Designing a minibinder against a bacterial ArsR-type helix-turn-helix protein

The target is a bacterial protein containing an ArsR-type helix-turn-helix domain. The site is a largely hydrophobic helical surface, bordered by charged side chains and a neighboring strand.

Target sequence: MDGDLFKAIGDATRRTILDELTEKDGQTLFEICGRLTMKHGSTSSRQAISQHLAMLEQAGLVRTRRQGRYKFHHIDTSPLRSIVERWPIDREEPNP

Starting binder, 64 residues: DEIEEILEEFAGIDEEIPQEIYRNFYEEYRRLVEENGLSPEQKKRLFALFIEFLKEDFEELAAQ

Co-folded model of the target and the binder:
């Protein structure tokens, strides 16, 4: 299993960031920081949240897209599929 | 209106830069306030965050 993926989801703040992007995809850094501050009581600095986002991007869980002066962050859960493929949730096998 | 009063406090630095950056963040700030039923404490924290973003983006642009 890719160590970057497990490291990326092992932090509570990073999991919360993914939750917020699942609720509303395509957010700027300000939107993410604001949602963490208001809804989750975060005291993390802008720099700390930006570093969290970089780690999520390195693991493939976040993609960025620039549009004008904005940088939008989008969730991409496809890397998580490797976990389910390695340890499947569904144990039913087709009958031969 | 409160956001506009704060922007007036920043206006003496570089109105064109803060105004463009202000508009980008103001719409996001306003939406968060309106959609989430914020307590006065939450509004204060979000406003402080908004100010920090304006200062940091202004400093970044000035450094270029």
């Amino acid at each position: 299993m890719d160590g970057d993926l497990f490291k990326a989801i092992g932090d509570a703040t990073r999991r919360t960031i993914l939750d917020e992007l699942t609720e509303k995809d395509g957010q700027t850094l300000f939107e993410i920081c604001g949602r963490l501050t208001m809804k989750h009581g975060s005291t993390s600095s802008r720099q700390a949240i930006s570093q969290h986002l970089a780690m999520l991007e390195q693991a493939g869980l976040v993609r960025t897209r620039r549009q004008g002066r904005y940088k939008f962050h989008h969730i991409d859960t496809s890397p998580l599929r490797s976990i389910v493929e390695r340890w499947p949730i569904d144990r039913e096998e087709p009958n031969p | 209106d409160e956001i506009e009063e704060i922007l007036e406090e920043f206006a003496g630095i570089d109105e064109e830069i803060p105004q463009e950056i202000y508009r980008n963040f103001y719409e996001e700030y306003r939406r968060l306030v309106e959609e989430n039923g914020l307590s006065p404490e939450q509004k204060k924290r979000l406003f402080a965050l908004f100010i920090e973003f304006l200062k940091e983006d202004f400093e970044e642009l000035a450094a270029q």

All structures and binding effects here are computed, not measured. Target residues are labeled as such, and the rest belong to the binder.

The binder starts with its second and third helices against the site. Phe25, Tyr29, Leu32, Leu49, Phe50 and Phe53 surround target Phe30, while Glu56 and Asp57 form salt bridges with target Arg46. Each round mutates the running best, initially this design, and is compared with it.

Round 1 tries E20D/E56L, which decreases binding according to the structural model. Glu20 paired with target Arg69, and Glu56 with target Arg46. Aspartate shortens the first side chain's reach and leucine removes the second's charge. Weakened salt bridges are a plausible cause, but the mutant has no reliable bound structure to check.

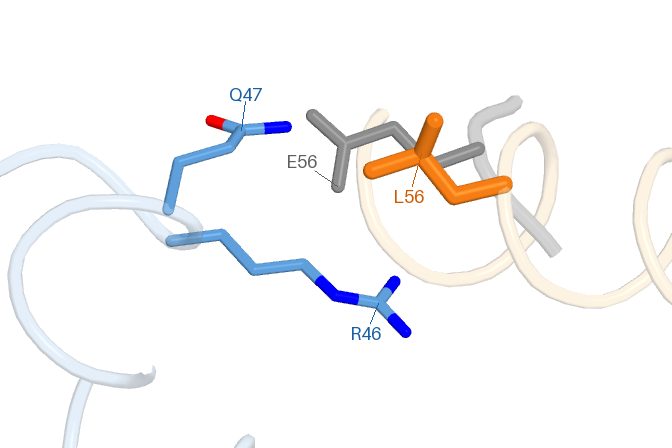
E56L beside target Arg46 and Gln47, with the old side chain gray, the new one orange and target residues blue. In every panel, a dashed line is a polar contact in that particular model; the text counts only contacts that most of the models share.

In round 2, the N24S form is predicted to grip the target about as tightly. Like asparagine, serine touches target Tyr70 and hydrogen-bonds to it, now through backbone. The Glu20 salt bridge and the contacts of Leu32 and Gln42 with target Met38 disappear, suggesting they are dispensable. The starting design stays.

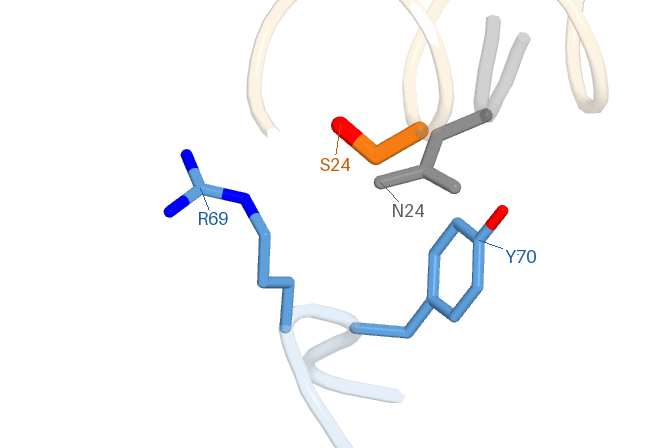
N24S with target Arg69 and Tyr70.

Round 3 makes F53Q, and the modeled complex weakens. From helix 3, Phe53 rested against target Leu29, Phe30, Cys33 and Arg46. The mutant cannot be placed with confidence, probably because a flexible polar amide is a poor substitute for a ring covering nonpolar surface.

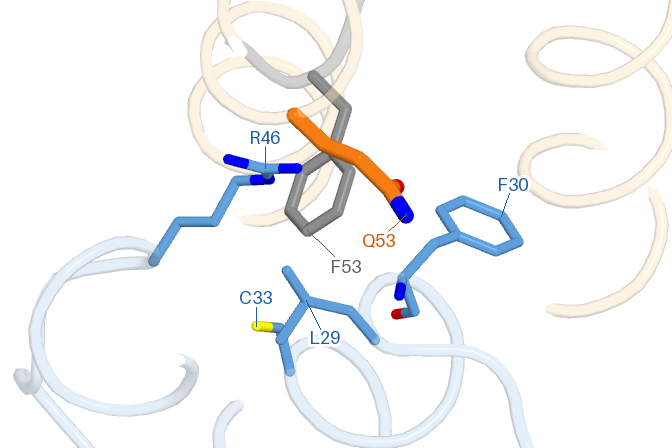
F53Q with target Leu29, Phe30, Cys33 and Arg46.

Round 4's E20D/E28Y/F53Y change is predicted to hurt binding, and the bound arrangement becomes uncertain. It shortens Glu20, puts a bulky ring where Glu28 hydrogen-bonded to target Thr28, and adds a hydroxyl to Phe53's largely hydrophobic surroundings. Any of these could be responsible.

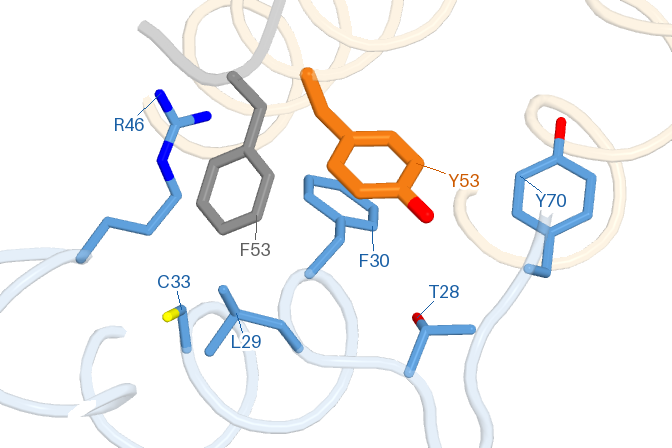
F53Y among target residues including Leu29, Phe30, Cys33 and Arg46.

In round 5, adding I13L/N36L is expected to make binding tighter. Asn36, at the end of helix 2, only grazed target Met38, whereas leucine lies against target Met38 and Lys39. Methionine and the hydrocarbon stem of lysine both suit a nonpolar neighbor. Leu32 and Glu35 also engage target Arg35, though Leu32's contact and Gln42's hydrogen bond with target Met38 go. Loop position 13 has no lasting target contact either way, so N36L is the likelier contributor, but it is not isolated. Both mutations carry forward.

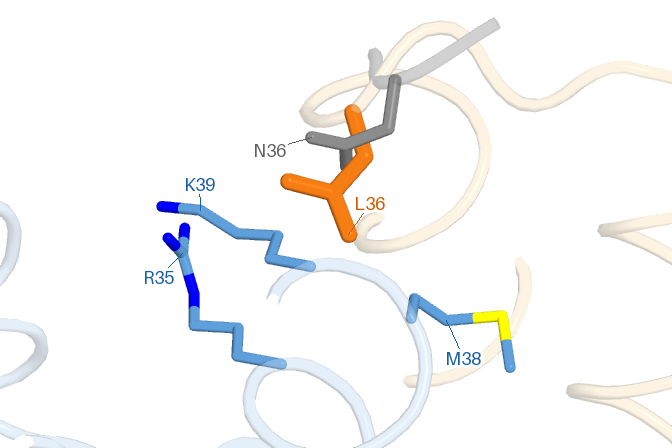
N36L with target Arg35, Met38 and Lys39.

Round 6 tries E28S/E35D/L36F, which greatly decreases binding in the model and leaves no dependable complex. The shorter side chains may fail to reach their partners, target Thr28 for Glu28 and target Lys24 and Arg35 for Glu35. Phenylalanine may also fit poorly where Leu36 sat.

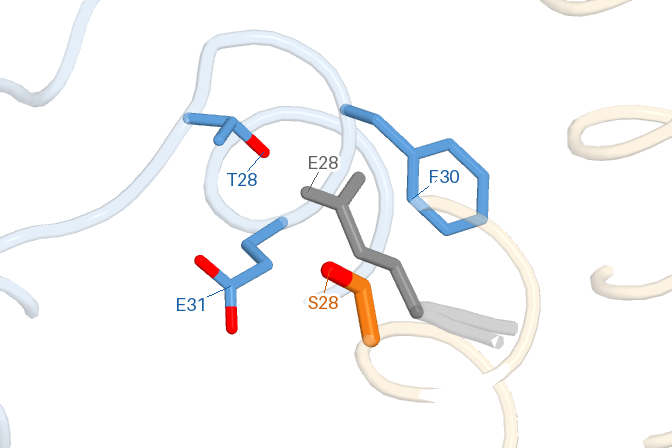
E28S with target Thr28, Phe30 and Glu31.

In round 7, the F50I/E60D form is predicted to hold the target less tightly. Ile50 still touches target Phe30, but Tyr29 no longer does, and position 60 makes no consistent contact. Isoleucine's branching near the backbone may suit this helix poorly, though the contacts do not settle the cause.

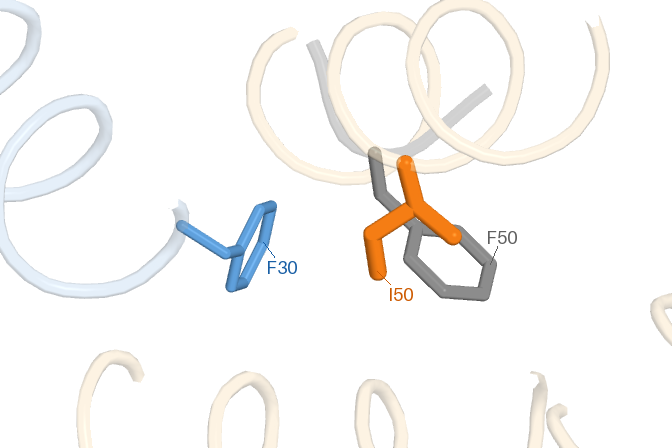
F50I with target Phe30.

With F25Y/L32S/D57E in round 8, the modeled complex stays about as strong. Tyr25 gains contact with target Phe30, while Ser32 gives up leucine's packing against target Gly34 and Arg35. Glu57 keeps the salt bridge to target Arg46. A gain and a loss may be canceling, and none of these mutations is kept.

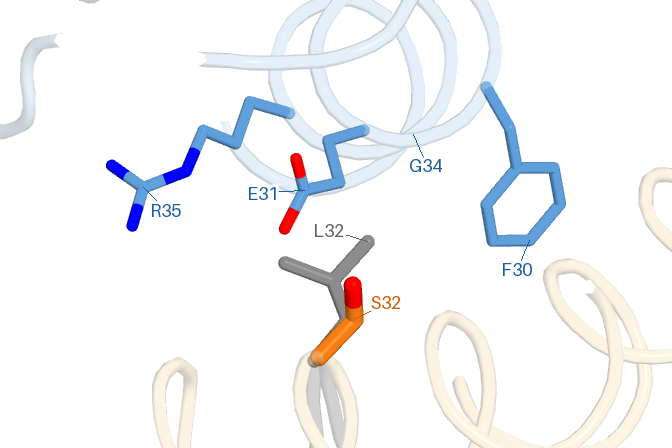
L32S with target Phe30, Glu31, Gly34 and Arg35.

Round 9's L32F/F53Q change hurts predicted binding badly, with no convincing placement on the target. It again removes the ring beside target Leu29, Phe30 and Cys33, which was costly alone in round 3. Extra bulk at position 32, facing target Gly34, may compound that.

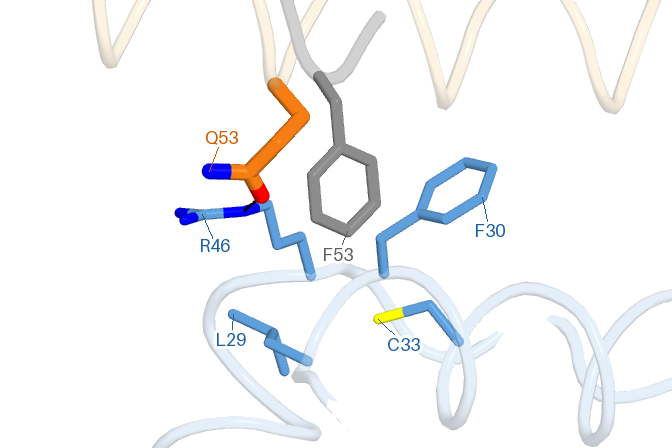
F53Q beside target Leu29, Phe30, Cys33 and Arg46.

In round 10, adding L46T is expected to make binding weaker. Leu46 reached from helix 3 to both target Phe30 and Met38, and threonine only brushes them. Leu36 also loses target Met38. This position appears to need leucine's nonpolar reach.

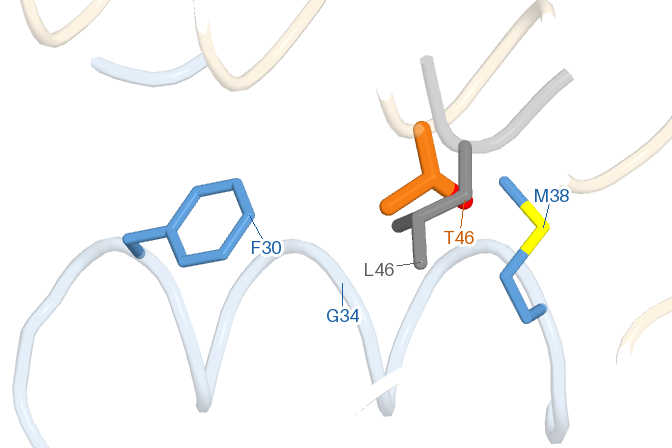
L46T with target Phe30, Gly34 and Met38.

Round 11 tries N24I/L36N, and the model shows a large decrease in binding, without a trustworthy bound structure. Isoleucine cannot replace Asn24's side-chain hydrogen bond to target Tyr70, although round 8 lost that bond with no net cost. Asn36 undoes the leucine that covered target Met38 and Lys39. Their shares cannot be separated.

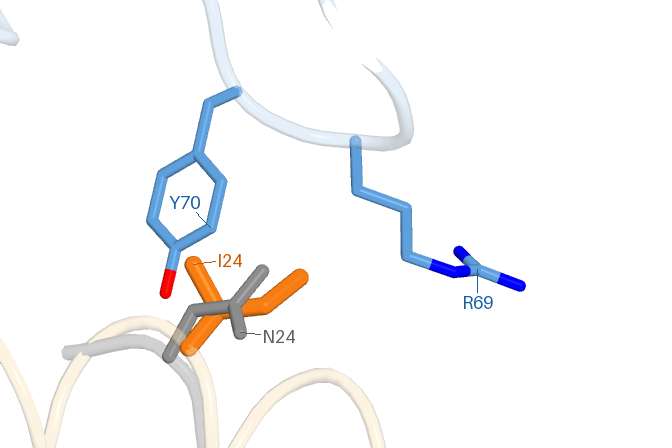
N24I with target Arg69 and Tyr70.

In round 12, the E20K/L38F form is predicted to grip far less tightly. Glu20 only skimmed target Tyr70 in the running best, but lysine could be repelled by nearby target Arg69. Phenylalanine could crowd the loop where Leu38 met target Met38. Both ideas are tentative because the mutant's docking is unresolved.

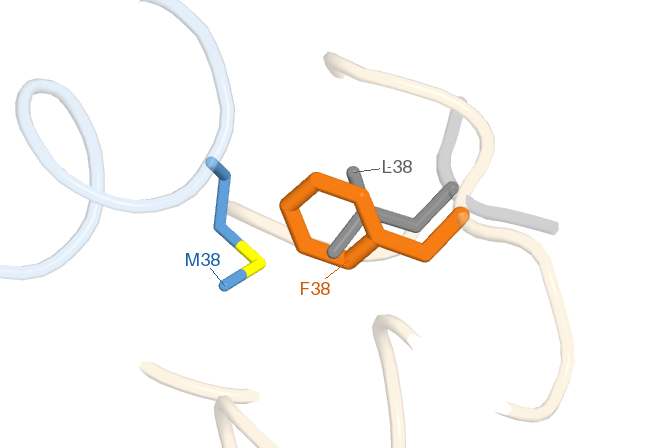
L38F with target Met38.

Round 13 makes E28Q/L49M/F50A, and the modeled complex strengthens greatly. Glu28 sat near another negative charge, target Glu31. Glutamine removes that pairing, keeps the hydrogen bond to target Thr28 and lies against target Thr28, Phe30 and Tyr70. Met49 contacts target Cys33 and Thr37, where leucine met target Phe30 and Cys33. Ala50 still touches target Phe30 despite its size. Relief of repulsion is an attractive explanation, but repacking could matter too. Tyr29 loses target Phe30 here as well, so that loss alone is unlikely to explain round 7. All three mutations join the running best.

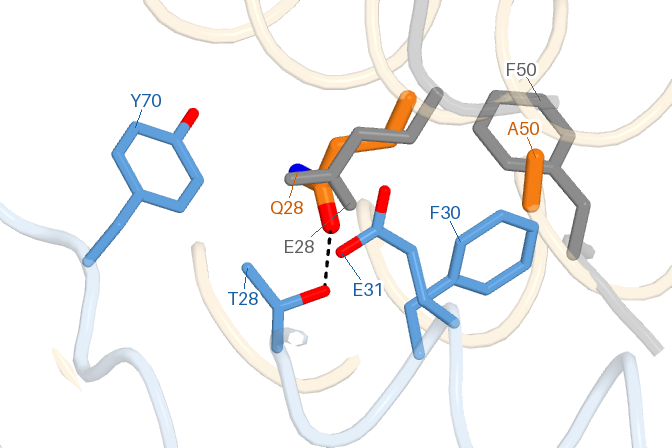
E28Q and F50A with target Thr28, Phe30, Glu31 and Tyr70.

Round 14's Q28N/Q42M/E56S change is predicted to hurt binding severely. Asparagine, one carbon shorter than glutamine, loses target Thr28 and Tyr70. Ser56 offers target Arg46 a hydrogen bond in place of a salt bridge, while Met42 keeps contact with target Met38. Lost reach at 28 and lost charge at 56 are the likeliest causes.

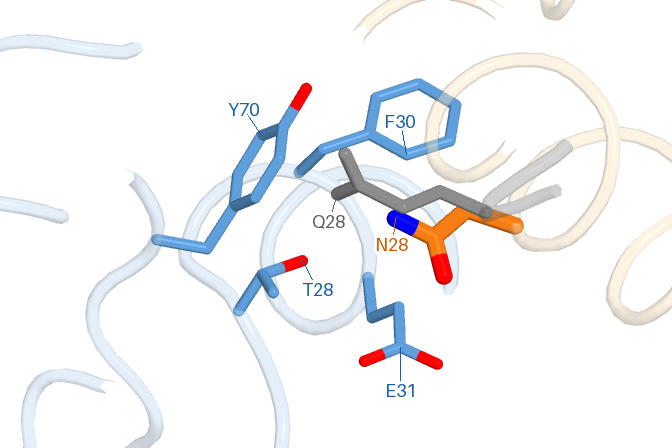
Q28N with target Thr28, Phe30, Glu31 and Tyr70.

In round 15, adding R31L/L38N/M49Q is expected to make binding much weaker, and no clear binding mode emerges. Leucine cannot form Arg31's salt bridge with target Glu31. The other mutations put polar amides where Leu38 met target Met38 and Met49 met target Cys33 and Thr37, probably eroding hydrophobic contact.

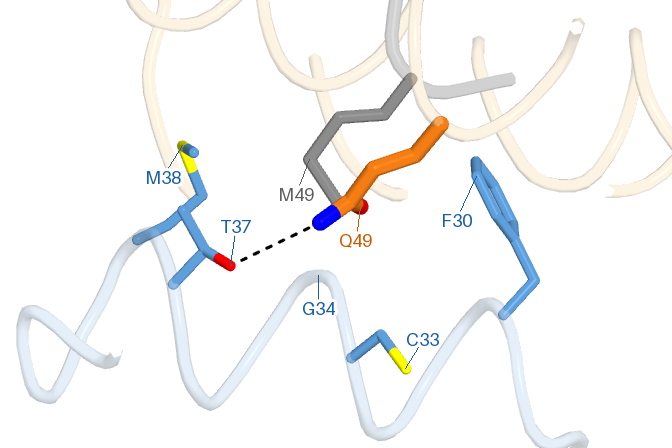
M49Q with target Phe30, Cys33, Gly34, Thr37 and Met38.

Round 16 tries F25Y alone, which increases binding according to the model. Phe25 had only a glancing contact with target Tyr70 in the running best, whereas tyrosine settles against target Phe30. No hydrogen bond from its hydroxyl to the target appears, so better ring placement is the likely benefit. The same contact arose in round 8, where the accompanying mutations or the different background may have masked it. F25Y is kept.

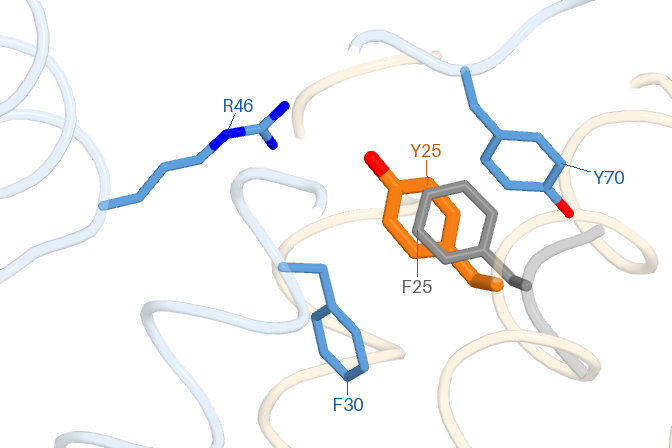
F25Y with target Phe30, Arg46 and Tyr70.

In round 17, the E2P form is predicted to grip about as tightly. Position 2 lies in the loop at the binder's N-terminus, where neither side chain has a stable target contact and proline presumably disturbs little. The running best is unchanged.

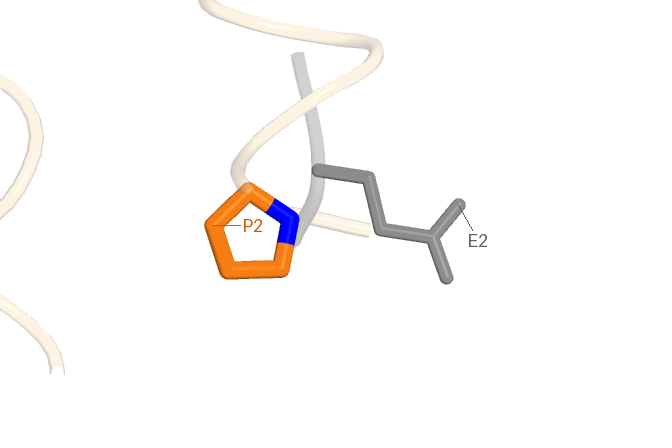
E2P, with no target residue close enough to draw.

With L36M/L38Q/E56M in round 18, the modeled complex weakens sharply. Met36 retains leucine's partners, but Gln38 lets go of target Met38, and Met56 touches target Arg46 without a salt bridge. Leu46 also loses target Phe30. The contacts point toward positions 38 and 56, without separating them.

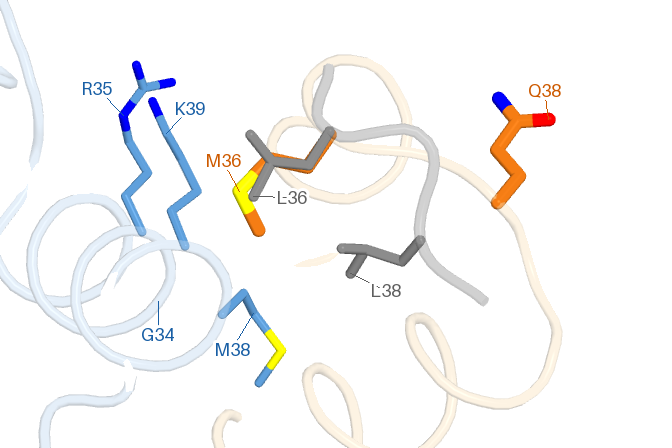
L36M and L38Q with target Gly34, Arg35, Met38 and Lys39.

The best design overall comes from round 16 and carries I13L/F25Y/E28Q/N36L/L49M/F50A. It is predicted to bind far better than the start, with a confidently modeled interface.

Final sequence: DEIEEILEEFAGLDEEIPQEIYRNYYEQYRRLVEELGLSPEQKKRLFAMAIEFLKEDFEELAAQ

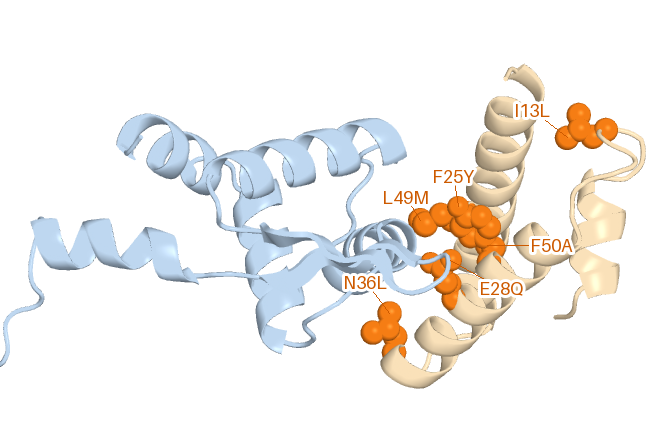
The final complex, with the target pale blue, the binder pale orange and side chains that differ from the start as orange spheres.

Against this target, the predictions favor a hydrophobic cradle around target Phe30, built from Tyr25, Leu32, Leu46, Met49, Ala50 and Phe53. Single mutations give the clearest evidence: tyrosine over phenylalanine at 25, leucine over threonine at 46, and phenylalanine over glutamine at 53. Position 50 can be small, at least alongside Gln28 and Met49.

Grouped mutations suggest the rest. The predictions favor leucines at 36 and 38 over target Met38, and a neutral glutamine at 28 that reaches target Thr28 without repelling target Glu31. Around the rim they favor complementary charge, with Glu56 and Asp57 facing target Arg46, Glu35 facing target Lys24 and Arg35, and Arg31 facing target Glu31. Positions 2 and 24 tolerate proline and serine respectively. The models argue against polar replacements at 36, 38, 46, 49 and 53, a shorter side chain at 28, and removing the negative charge at 56.